# Fitting a minibinder to ribosomal protein uL5

The surface covered in this exercise was a patch of loops, with short stretches of helix and a little strand, on the large ribosomal subunit protein uL5 of Sulfolobus acidocaldarius. Its partner was a helical minibinder of 71 residues. All structures and binding outcomes here were computed, not measured.

Target sequence: MSMQEAKKENVMRRVVLDKVTVNIGVGESGERLQKAYQLVQELTGVKPVYTKGRKSIREFGVRKGAPIGVKATLRRQAAVEFLKKVLPAVNFRLKQSSFDNYGNVSFGIAEHVLIPGTRYDPEIGIFGMDVAITLVRPGYRTMKRKRKKASIPRRHRVTKEEAINFMKENFNVTILEG

Starting binder: GPPMSTISKEERKELVRLLAEFIKAEQRGDLEAARRFARMLLVLLYRWRERGVHEYDYLIIQYEEWLRENQ

Computed backbone of the complex, before any changes:
Amino acid sequence: MSMQEAKKENVMRRVVLDKVTVNIGVGESGERLQKAYQLVQELTGVKPVYTKGRKSIREFGVRKGAPIGVKATLRRQAAVEFLKKVLPAVNFRLKQSSFDNYGNVSFGIAEHVLIPGTRYDPEIGIFGMDVAITLVRPGYRTMKRKRKKASIPRRHRVTKEEAINFMKENFNVTILEG
Amino acid sequence: GPPMSTISKEERKELVRLLAEFIKAEQRGDLEAARRFARMLLVLLYRWRERGVHEYDYLIIQYEEWLRENQ
């Protein structure tokens, strides 16, 4: 029996990339929001969706929030390729505070032109964006459905330390204190 | 760290402006303008690196290689 076989992890316990979400919060509807939509589509290669903020109009007369942001979700190989494309814009450095205890990792890109190979369109302008990464174990979704939104047992959720190791091993990330 | 090891918001805006101008020049095929902006970018980034700012080293490598390939 080889030492490599003794160190193999159970496939069902392995941490995997579920999705990457790109979000631009414009804070207003109109022309700038439409340009953010176009930018996200160009950067991600997928058709994004508008997101709505909810302005609290307390009491009488709830107004539906107008679209004020843009979001795109990437999965599988597209998510991997996108992360490889944008991590240089943060010098492959993420803070410990970017990681939670549930498999979520997030960071911001201050201006999109910092991404290598970015196209620039003066009509669109320059935007910052938030990148959110969701890490899971393969059995996570099945457990949720069986329990009807019951809490996930601790041993099945992705811990902060596991998420950090995943990003180090698969995306060459360096972790900063903070 | 010492204050000169960080980049101010105004300094970062200048980097972003030069990047936008380089990208625009390259997209329209104006290689002379693109070379000019690439050199301006490198001058800025070298000064920052001498101050201890290393978060843009990837851009230095990228634009040094671009200039080498686009003599």
């Amino acid at each position: 029996m080889s030492m490599q076989e003794a160190k193999k992890e159970n496939v069902m316990r392995r941490v995997v990339l579920d999705k990457v979400t790109v979000n631009i919060g414009v804070g207003e509807s109109g022309e700038r929001l439409q340009k953010a939509y176009q930018l996200v589509q160009e950067l991600t290669g997928v058709k994004p969706v508008y997101t709505k903020g909810r302005k609290s109009i307390r009491e009488f007369g709830v107004r539906k929030g107008a679209p004020i942001g843009v979001k795109a979700t990437l999965r599988r190989q597209a998510a991997v390729e996108f992360l490889k494309k944008v991590l240089p814009a943060v010098n492959f450095r993420l803070k410990q505070s970017s990681f939670d205890n549930y498999g979520n990792v997030s960071f911001g890109i201050a201006e999109h032109v910092l991404i290598p190979g970015t196209r620039y369109d003066p009509e669109i302008g320059i935007f910052g964006m938030d990148v959110a990464i969701t890490l899971v174990r393969p059995g996570y979704r099945t457990m949720k459905r069986k329990r009807k939104k019951a809490s996930i047992p601790r041993r099945h959720r992705v811990t902060k330390e596991e998420a950090i190791n995943f990003m180090k091993e698969n995306f060459n990330v360096t972790i900063l204190e903070g | 760290g010492p204050p000169m090891s960080t980049i101010s918001k105004e300094e970062r805006k200048e980097l972003v402006r030069l990047l936008a101008e380089f990208i625009k020049a390259e997209q329209r095929g104006d290689l002379e303008a693109a070379r000019r902006f690439a050199r301006m970018l490198l001058v800025l980034l070298y000064r920052w690196r001498e101050r201890g700012v290393h978060e843009y080293d990837y851009l230095i490598i990228q634009y040094e290689e671009w200039l080498r390939e686009n003599q």

Each step applied mutations to the running best, initially the starting binder, and ranked the variant against it. Mutated positions always belong to the binder.

## Step 1: Positions 27 and 58

Changing glutamine 27 to aspartate in helix 1 and tyrosine 58 to valine in helix 3 left the predicted hold neither tighter nor looser. Neither design could be placed reliably on the target, so no contacts explained the tie. The starting binder was kept.

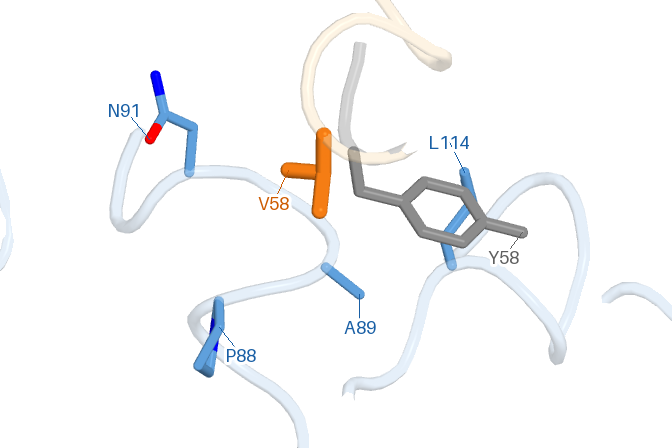
Tyrosine 58 to valine is shown with the old side chain in gray, the new in orange, and target Pro88, Ala89, Asn91 and Leu114 in blue. In every panel, a dashed line is a polar contact in that particular model; some don't hold up in repeat predictions, and the text doesn't count them.

## Step 2: Positions 19, 20 and 23

With leucine 19 to valine, alanine 20 to methionine and isoleucine 23 to glutamate, the binder was predicted to underperform the running best. Its placement remained uncertain. Trading a hydrophobic side chain for a charge on helix 1 may have hurt, but the mutations were not tested separately.

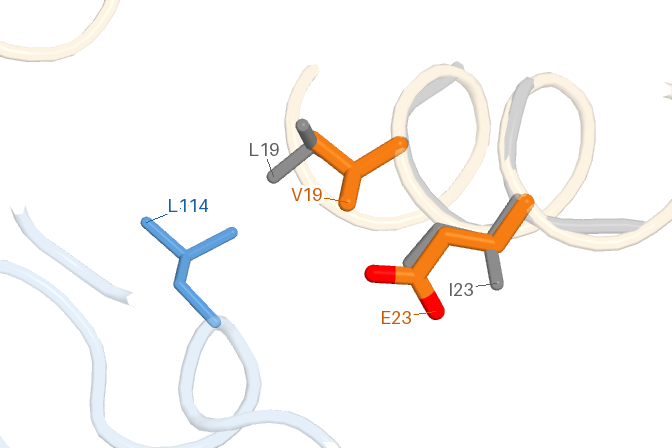
Isoleucine 23 to glutamate and leucine 19 to valine are shown with target Leu114.

## Step 3: Positions 20 and 56

Computed binding strength for alanine 20 to serine with tyrosine 56 to isoleucine seemed lower than for the running best. Helix 1 gained a hydroxyl and the loop before helix 3 lost an aromatic ring, but without a dependable model of the complex the cause stayed open.

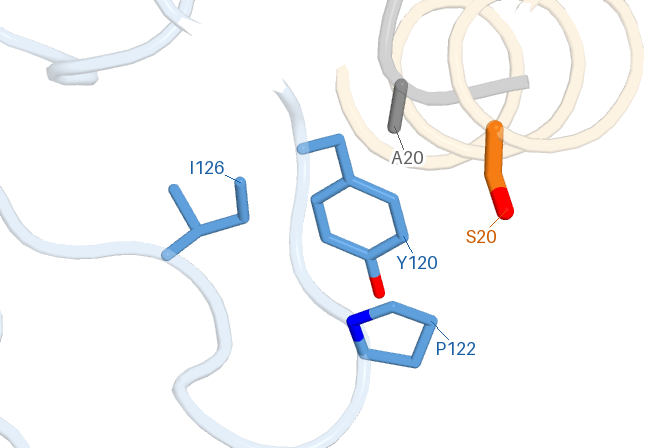
Alanine 20 to serine is shown with target Tyr120, Pro122 and Ile126.

## Step 4: Positions 54 and 62

The modelled affinity conferred by histidine 54 to threonine and glutamine 62 to arginine trailed that of the running best. The pair shrank a loop residue and added positive charge to helix 3. No clear binding arrangement emerged to account for the loss.

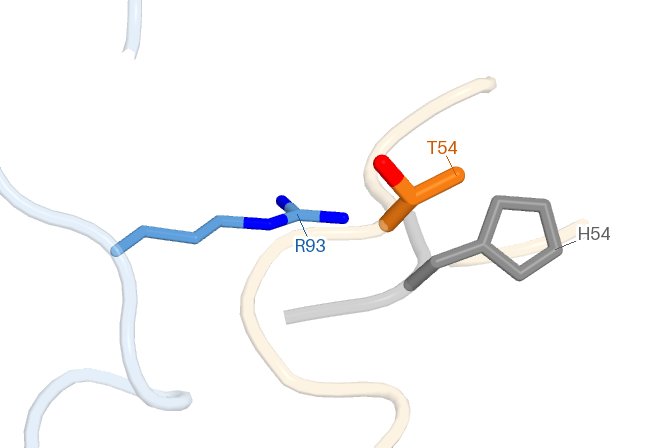
Histidine 54 to threonine is shown with target Arg93.

## Step 5: Positions 19, 20 and 24

The variant combining leucine 19 to valine, alanine 20 to tryptophan and lysine 24 to leucine was a weaker predicted binder than the running best. It also lacked a settled position, so simply adding hydrophobic bulk to helix 1 was not enough to define an interface.

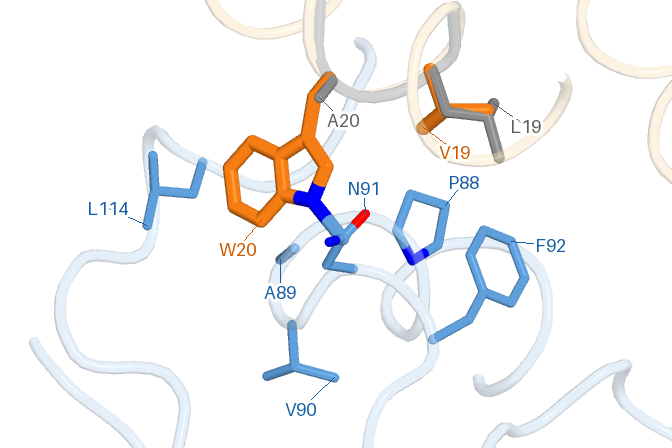
Alanine 20 to tryptophan and leucine 19 to valine are shown with target Pro88 through Phe92 and Leu114.

## Step 6: Positions 55, 58 and 62

Glutamate 55 to serine, tyrosine 58 to tryptophan and glutamine 62 to leucine amounted to a predicted downgrade to binding. The loop lost a charge and helix 3 became more hydrophobic, but the complex was too uncertain to suggest which mattered.

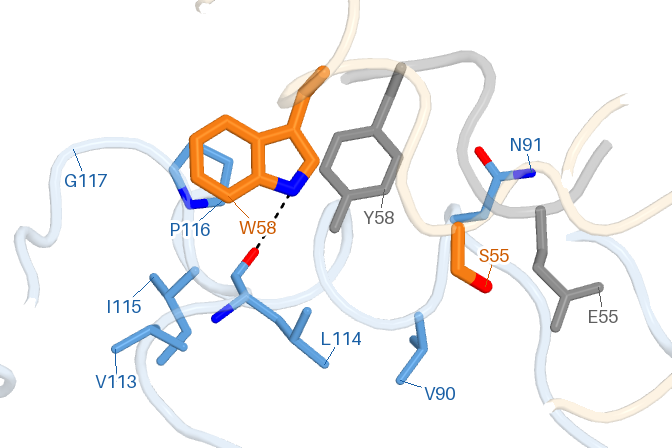
Tyrosine 58 to tryptophan and glutamate 55 to serine are shown with target Val90, Asn91 and Val113 through Gly117.

## Step 7: Positions 16, 23 and 27

Changing valine 16 to isoleucine, isoleucine 23 to glutamine and glutamine 27 to aspartate left the computed hold about the same. These helix 1 mutations yielded no trustworthy placement, and a tie between poorly placed designs said little about what each position tolerated. The starting binder remained the running best.

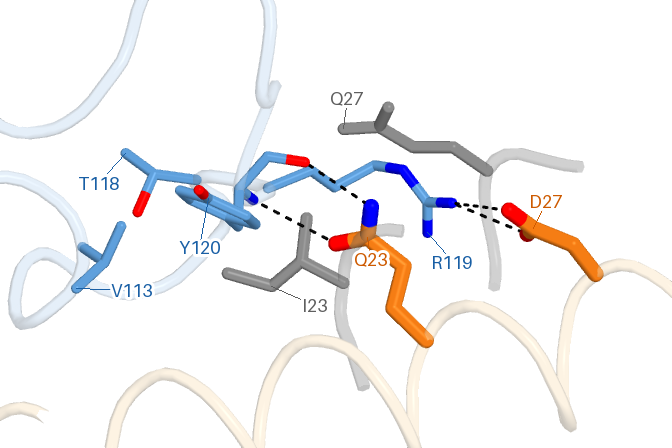
Isoleucine 23 to glutamine and glutamine 27 to aspartate are shown with target Val113, Thr118, Arg119 and Tyr120.

## Step 8: Positions 20, 24 and 60

With alanine 20 to isoleucine, lysine 24 to leucine and isoleucine 60 to alanine, the binder was predicted to outperform the running best by a wide margin. It now had a well-defined position. On helix 1, Ile20 rested against target Tyr120 and Ile126, while Leu24, a turn along, also met Tyr120. Ala60 in helix 3 made no lasting contact with the target.

Residues four apart share a helical face, so Ile20 and Leu24 plausibly formed a continuous nonpolar surface for the target's aromatic ring. No mutation could be credited alone, and Leu24 had also appeared in the losing variant of step 5. All three were carried forward.

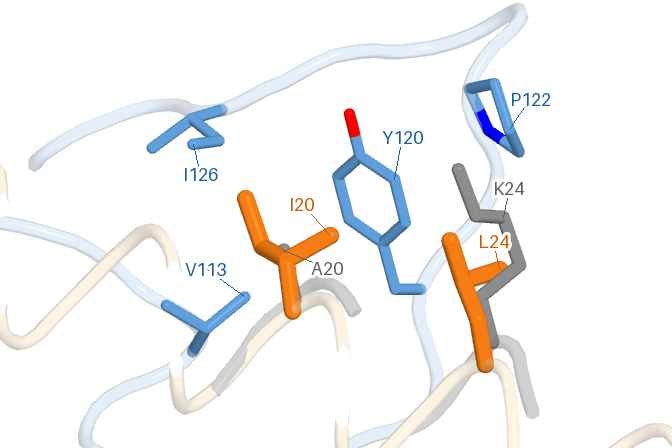
Alanine 20 to isoleucine and lysine 24 to leucine are shown with target Val113, Tyr120, Pro122 and Ile126.

## Step 9: Position 56

Predicted binding strength for tyrosine 56 to phenylalanine seemed level with the running best. In the loop, Tyr56 had only grazed target Leu114. The variant bound in a different orientation, with Phe56 against target Phe60, but this aromatic pairing brought no net advantage and was not kept.

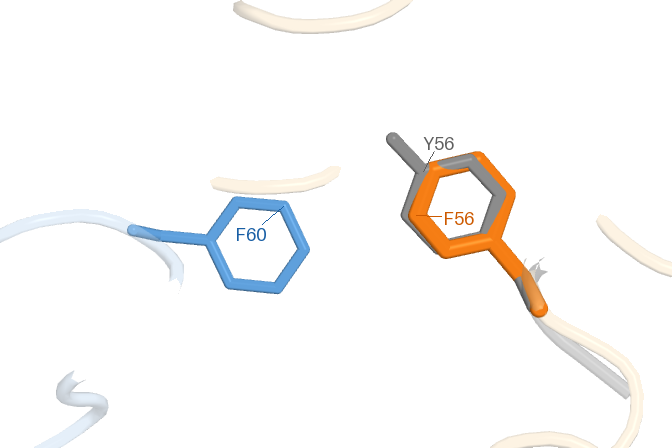
Tyrosine 56 to phenylalanine is shown with target Phe60.

## Step 10: Positions 57 and 62

The computed affinity conferred by aspartate 57 to tyrosine and glutamine 62 to tyrosine, both in helix 3, exceeded that of the running best. Gln62 had merely brushed target Pro116 and Gly117, whereas Tyr62 packed against them. Proline and glycine offer a surface on which a flat ring can lie, which may explain the gain.

Position 57 had no persistent target contact before or after, though its contribution was not isolated. Elsewhere, binder Tyr56 settled onto target Leu114, and binder Arg12 lost its packing with target Ala110 and Glu111. Both mutations joined the running best.

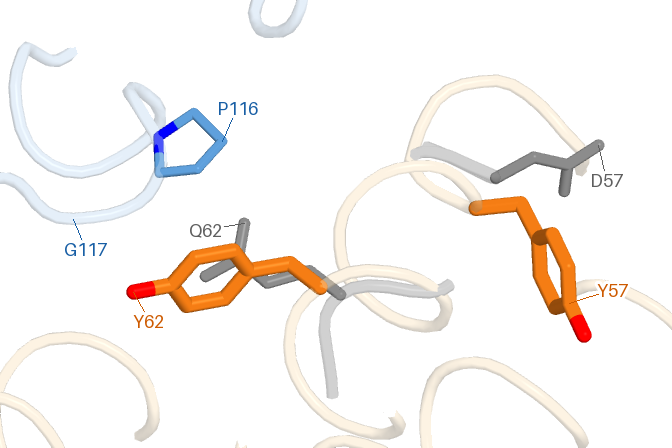
Glutamine 62 to tyrosine and aspartate 57 to tyrosine are shown with target Pro116 and Gly117.

## Step 11: Positions 16 and 20

The variant with valine 16 to lysine and isoleucine 20 to phenylalanine, set against the running best, was a far weaker binder in the predictions. Val16 had lain against target Glu111, and Ile20 against target Tyr120 and Ile126; now the binder could not be placed reliably. Lysine might have been expected to pair with the glutamate, but the larger side chains perhaps crowded the interface.

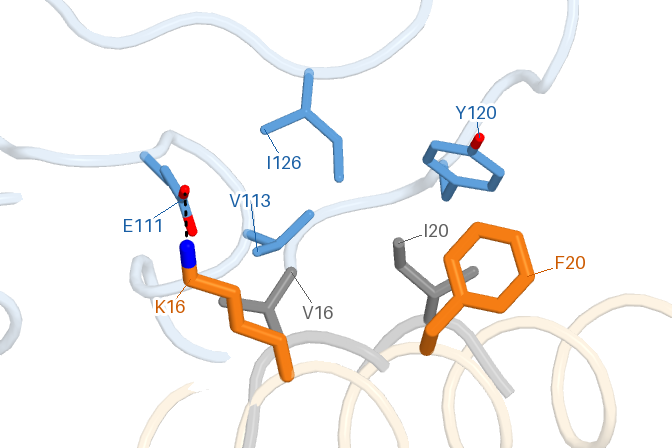
Valine 16 to lysine and isoleucine 20 to phenylalanine are shown with target Glu111, Val113, Tyr120 and Ile126.

## Step 12: Position 56

Tyrosine 56 to isoleucine was a large downgrade to modelled binding. Tyr56 had leaned on target Leu114, but Ile56 found no stable contact and the binder sat differently. Hydrophobicity alone seemed insufficient: a side chain branching close to the backbone may have lacked the ring's reach or altered the loop's shape.

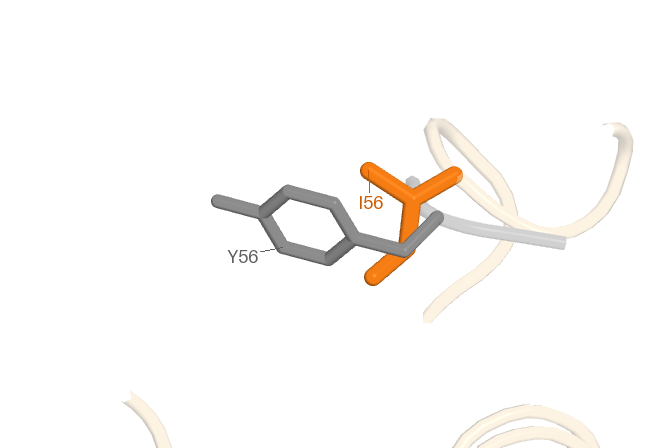
Tyrosine 56 to isoleucine is shown in close-up.

## Step 13: Positions 23, 27 and 62

Changing isoleucine 23 to glutamine, glutamine 27 to aspartate and tyrosine 62 to glutamine made the predicted hold far looser. Ile23 had packed against target Val113, Arg119 and Tyr120; Gln23 kept only the Arg119 packing and hydrogen-bonded to the Tyr120 backbone. Asp27 formed a salt bridge with Arg119, replacing Gln27's packing there and its hydrogen bond to the Tyr120 backbone. Gln62 scarcely reached target Pro116.

Binder Leu19, Leu24 and Tyr58 also lost some packing, while Pro3 and Arg12 gained some. Polar groups pay a price for leaving water, and their new bonds apparently did not make up for the lost nonpolar fit.

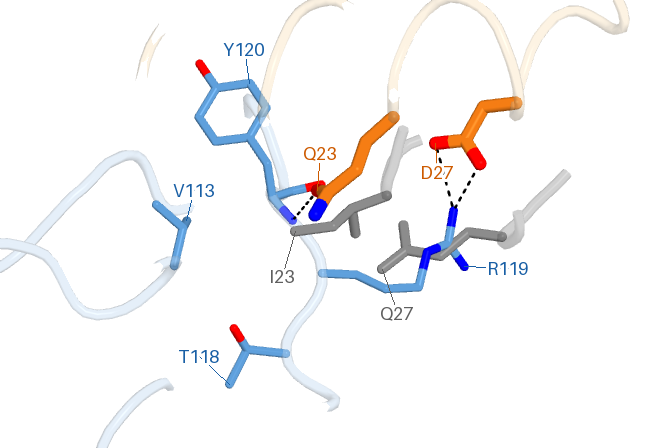
Isoleucine 23 to glutamine and glutamine 27 to aspartate are shown with target Val113, Thr118, Arg119 and Tyr120.

## Step 14: Positions 20 and 58

With isoleucine 20 to methionine and tyrosine 58 to phenylalanine, the binder was expected to underperform the running best. Met20 kept the same partners, target Tyr120 and Ile126. Phe58, lacking a hydroxyl, lost the hydrogen bond to the backbone of target Leu114. It stayed against target Pro88 and Pro116, exchanged Ala89 for Phe92, and gained a backbone hydrogen bond with Asn91.

Binder Tyr62 gained a hydrogen bond to the backbone of target Gly117, but binder Leu19 and Tyr56 lost packing. Either the missing hydroxyl or methionine's flexibility could have been responsible.

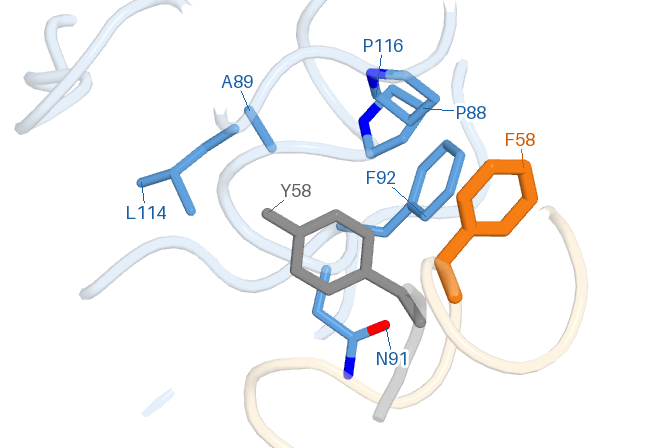
Tyrosine 58 to phenylalanine is shown with target Pro88, Ala89, Asn91, Phe92, Leu114 and Pro116.

## Step 15: Position 56

Computed binding strength for tyrosine 56 to phenylalanine, now alongside Tyr57 and Tyr62, seemed slightly higher than for the running best. Where Tyr56 had packed against target Leu114, Phe56 only skimmed it and Asn91, while binder Arg12 regained packing with target Glu111. These contacts did not clearly explain the small gain. The mutation, neutral in the background of step 9, was carried forward.

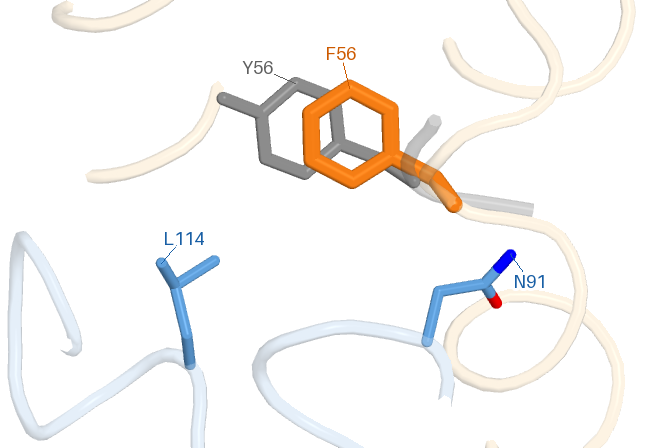
Tyrosine 56 to phenylalanine is shown with target Asn91 and Leu114.

## Step 16: Positions 23, 27 and 57

The predicted affinity conferred by isoleucine 23 to lysine, glutamine 27 to glutamate and tyrosine 57 to aspartate trailed far behind that of the running best. Ile23 and Gln27 had engaged target Arg119 and Tyr120, and Tyr57 had made a backbone hydrogen bond with target Asn91. The variant had no dependable placement. Lysine beside the positive Arg119, in place of a nonpolar residue, was a plausible but unproven cause.

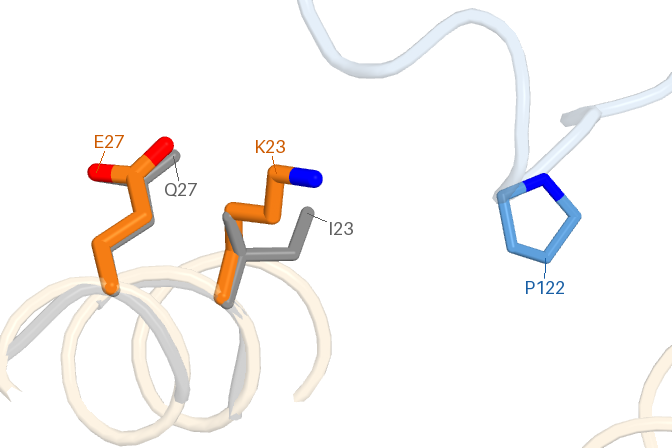
Isoleucine 23 to lysine and glutamine 27 to glutamate are shown with target Pro122.

## Step 17: Positions 19, 55 and 57

The variant with leucine 19 to alanine, glutamate 55 to methionine and tyrosine 57 to aspartate was modelled as an equivalent binder to the running best, and was not adopted. Ala19 retained little of leucine's packing against target Val113 and Leu114, Met55 stayed peripheral like the glutamate, and Asp57 lost the bond with target Asn91.

Neighbors may have compensated: binder Leu15 reached Leu114, and binder Ile20 took over from Ile23 against Val113. The tie also suggested that Asp57 was not the main problem in step 16.

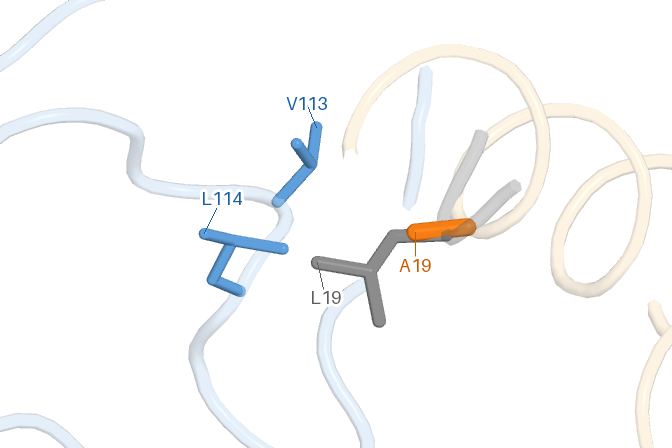
Leucine 19 to alanine is shown with target Val113 and Leu114.

## Step 18: Position 16

Valine 16 to histidine was a severe downgrade to predicted binding. His16 kept valine's packing against target Glu111 and added a hydrogen bond to it, but binder Arg12 lost both its packing and its salt bridge with that glutamate. The larger ring may have displaced a better partner, a cost that new packing by binder Met4 and Tyr62 did not offset.

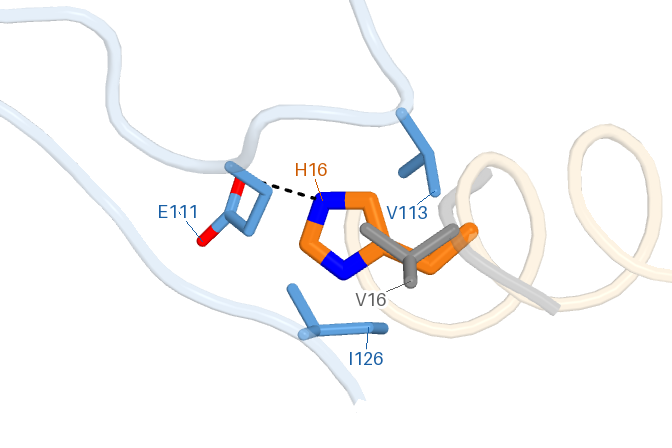
Valine 16 to histidine is shown with target Glu111, Val113 and Ile126.

## Step 19: Positions 16, 20 and 55

Changing valine 16 to phenylalanine, isoleucine 20 to methionine and glutamate 55 to leucine made the computed hold much looser. Val16 and Ile20 had been seated against the target, with Glu55 at the fringe, but the variant had no clear binding position. Bulk at position 16 was a reasonable suspect, given steps 11 and 18, although Met20 had also featured in earlier losses.

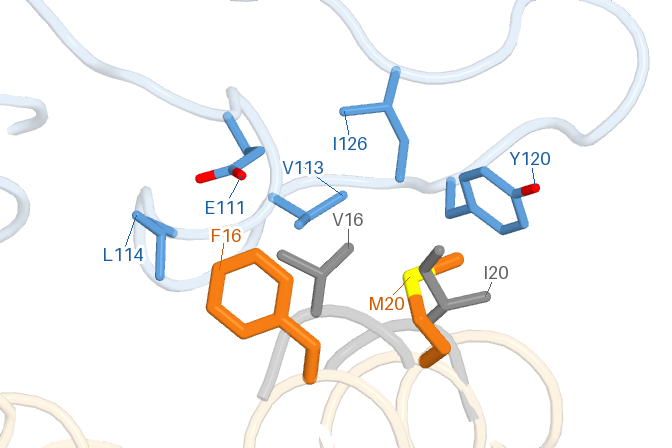
Isoleucine 20 to methionine and valine 16 to phenylalanine are shown with target Glu111, Val113, Leu114, Tyr120 and Ile126.

## What uL5 wants from a binder

The best design overall came from step 15 and was predicted to bind far better than the start, through a confidently modelled interface. It carried Ile20, Leu24, Phe56, Tyr57, Ala60 and Tyr62.

Final binder: GPPMSTISKEERKELVRLLIEFILAEQRGDLEAARRFARMLLVLLYRWRERGVHEFYYLAIYYEEWLRENQ

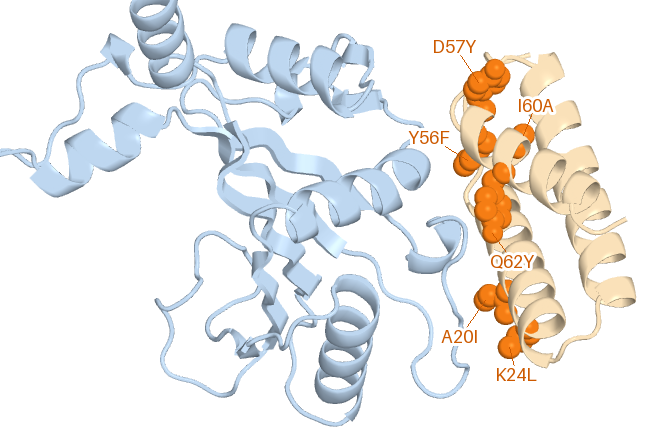
The whole final complex is shown with the target in pale blue, the binder in pale orange and the side chains that differ from the start as orange spheres.

The predictions favored an aliphatic face on helix 1, with binder Ile20, Ile23 and Leu24 gathered around target Tyr120 and reaching Val113, Pro122 and Ile126. At one end, a neutral Gln27 hydrogen-bonded to the Tyr120 backbone. At the other, a compact Val16 apparently left room for binder Arg12 to pair with target Glu111.

In helix 3 and the preceding loop, they favored aromatic residues: Tyr62 against target Pro116 and bonded to the Gly117 backbone, Tyr58 against target Asn91 and Phe92, and a ring at position 56. Binder residues 54, 57 and 58 added backbone hydrogen bonds with Asn91. Positions 19, 55 and 57 appeared more forgiving, at least when changed together.

The predictions argued against large side chains at position 16 and isoleucine at 56 and, less certainly because mutations came in groups, against replacing Ile20, making position 23 polar or making position 27 acidic. On this surface, an added hydrogen bond or salt bridge did not rescue predicted binding when the surrounding fit was lost.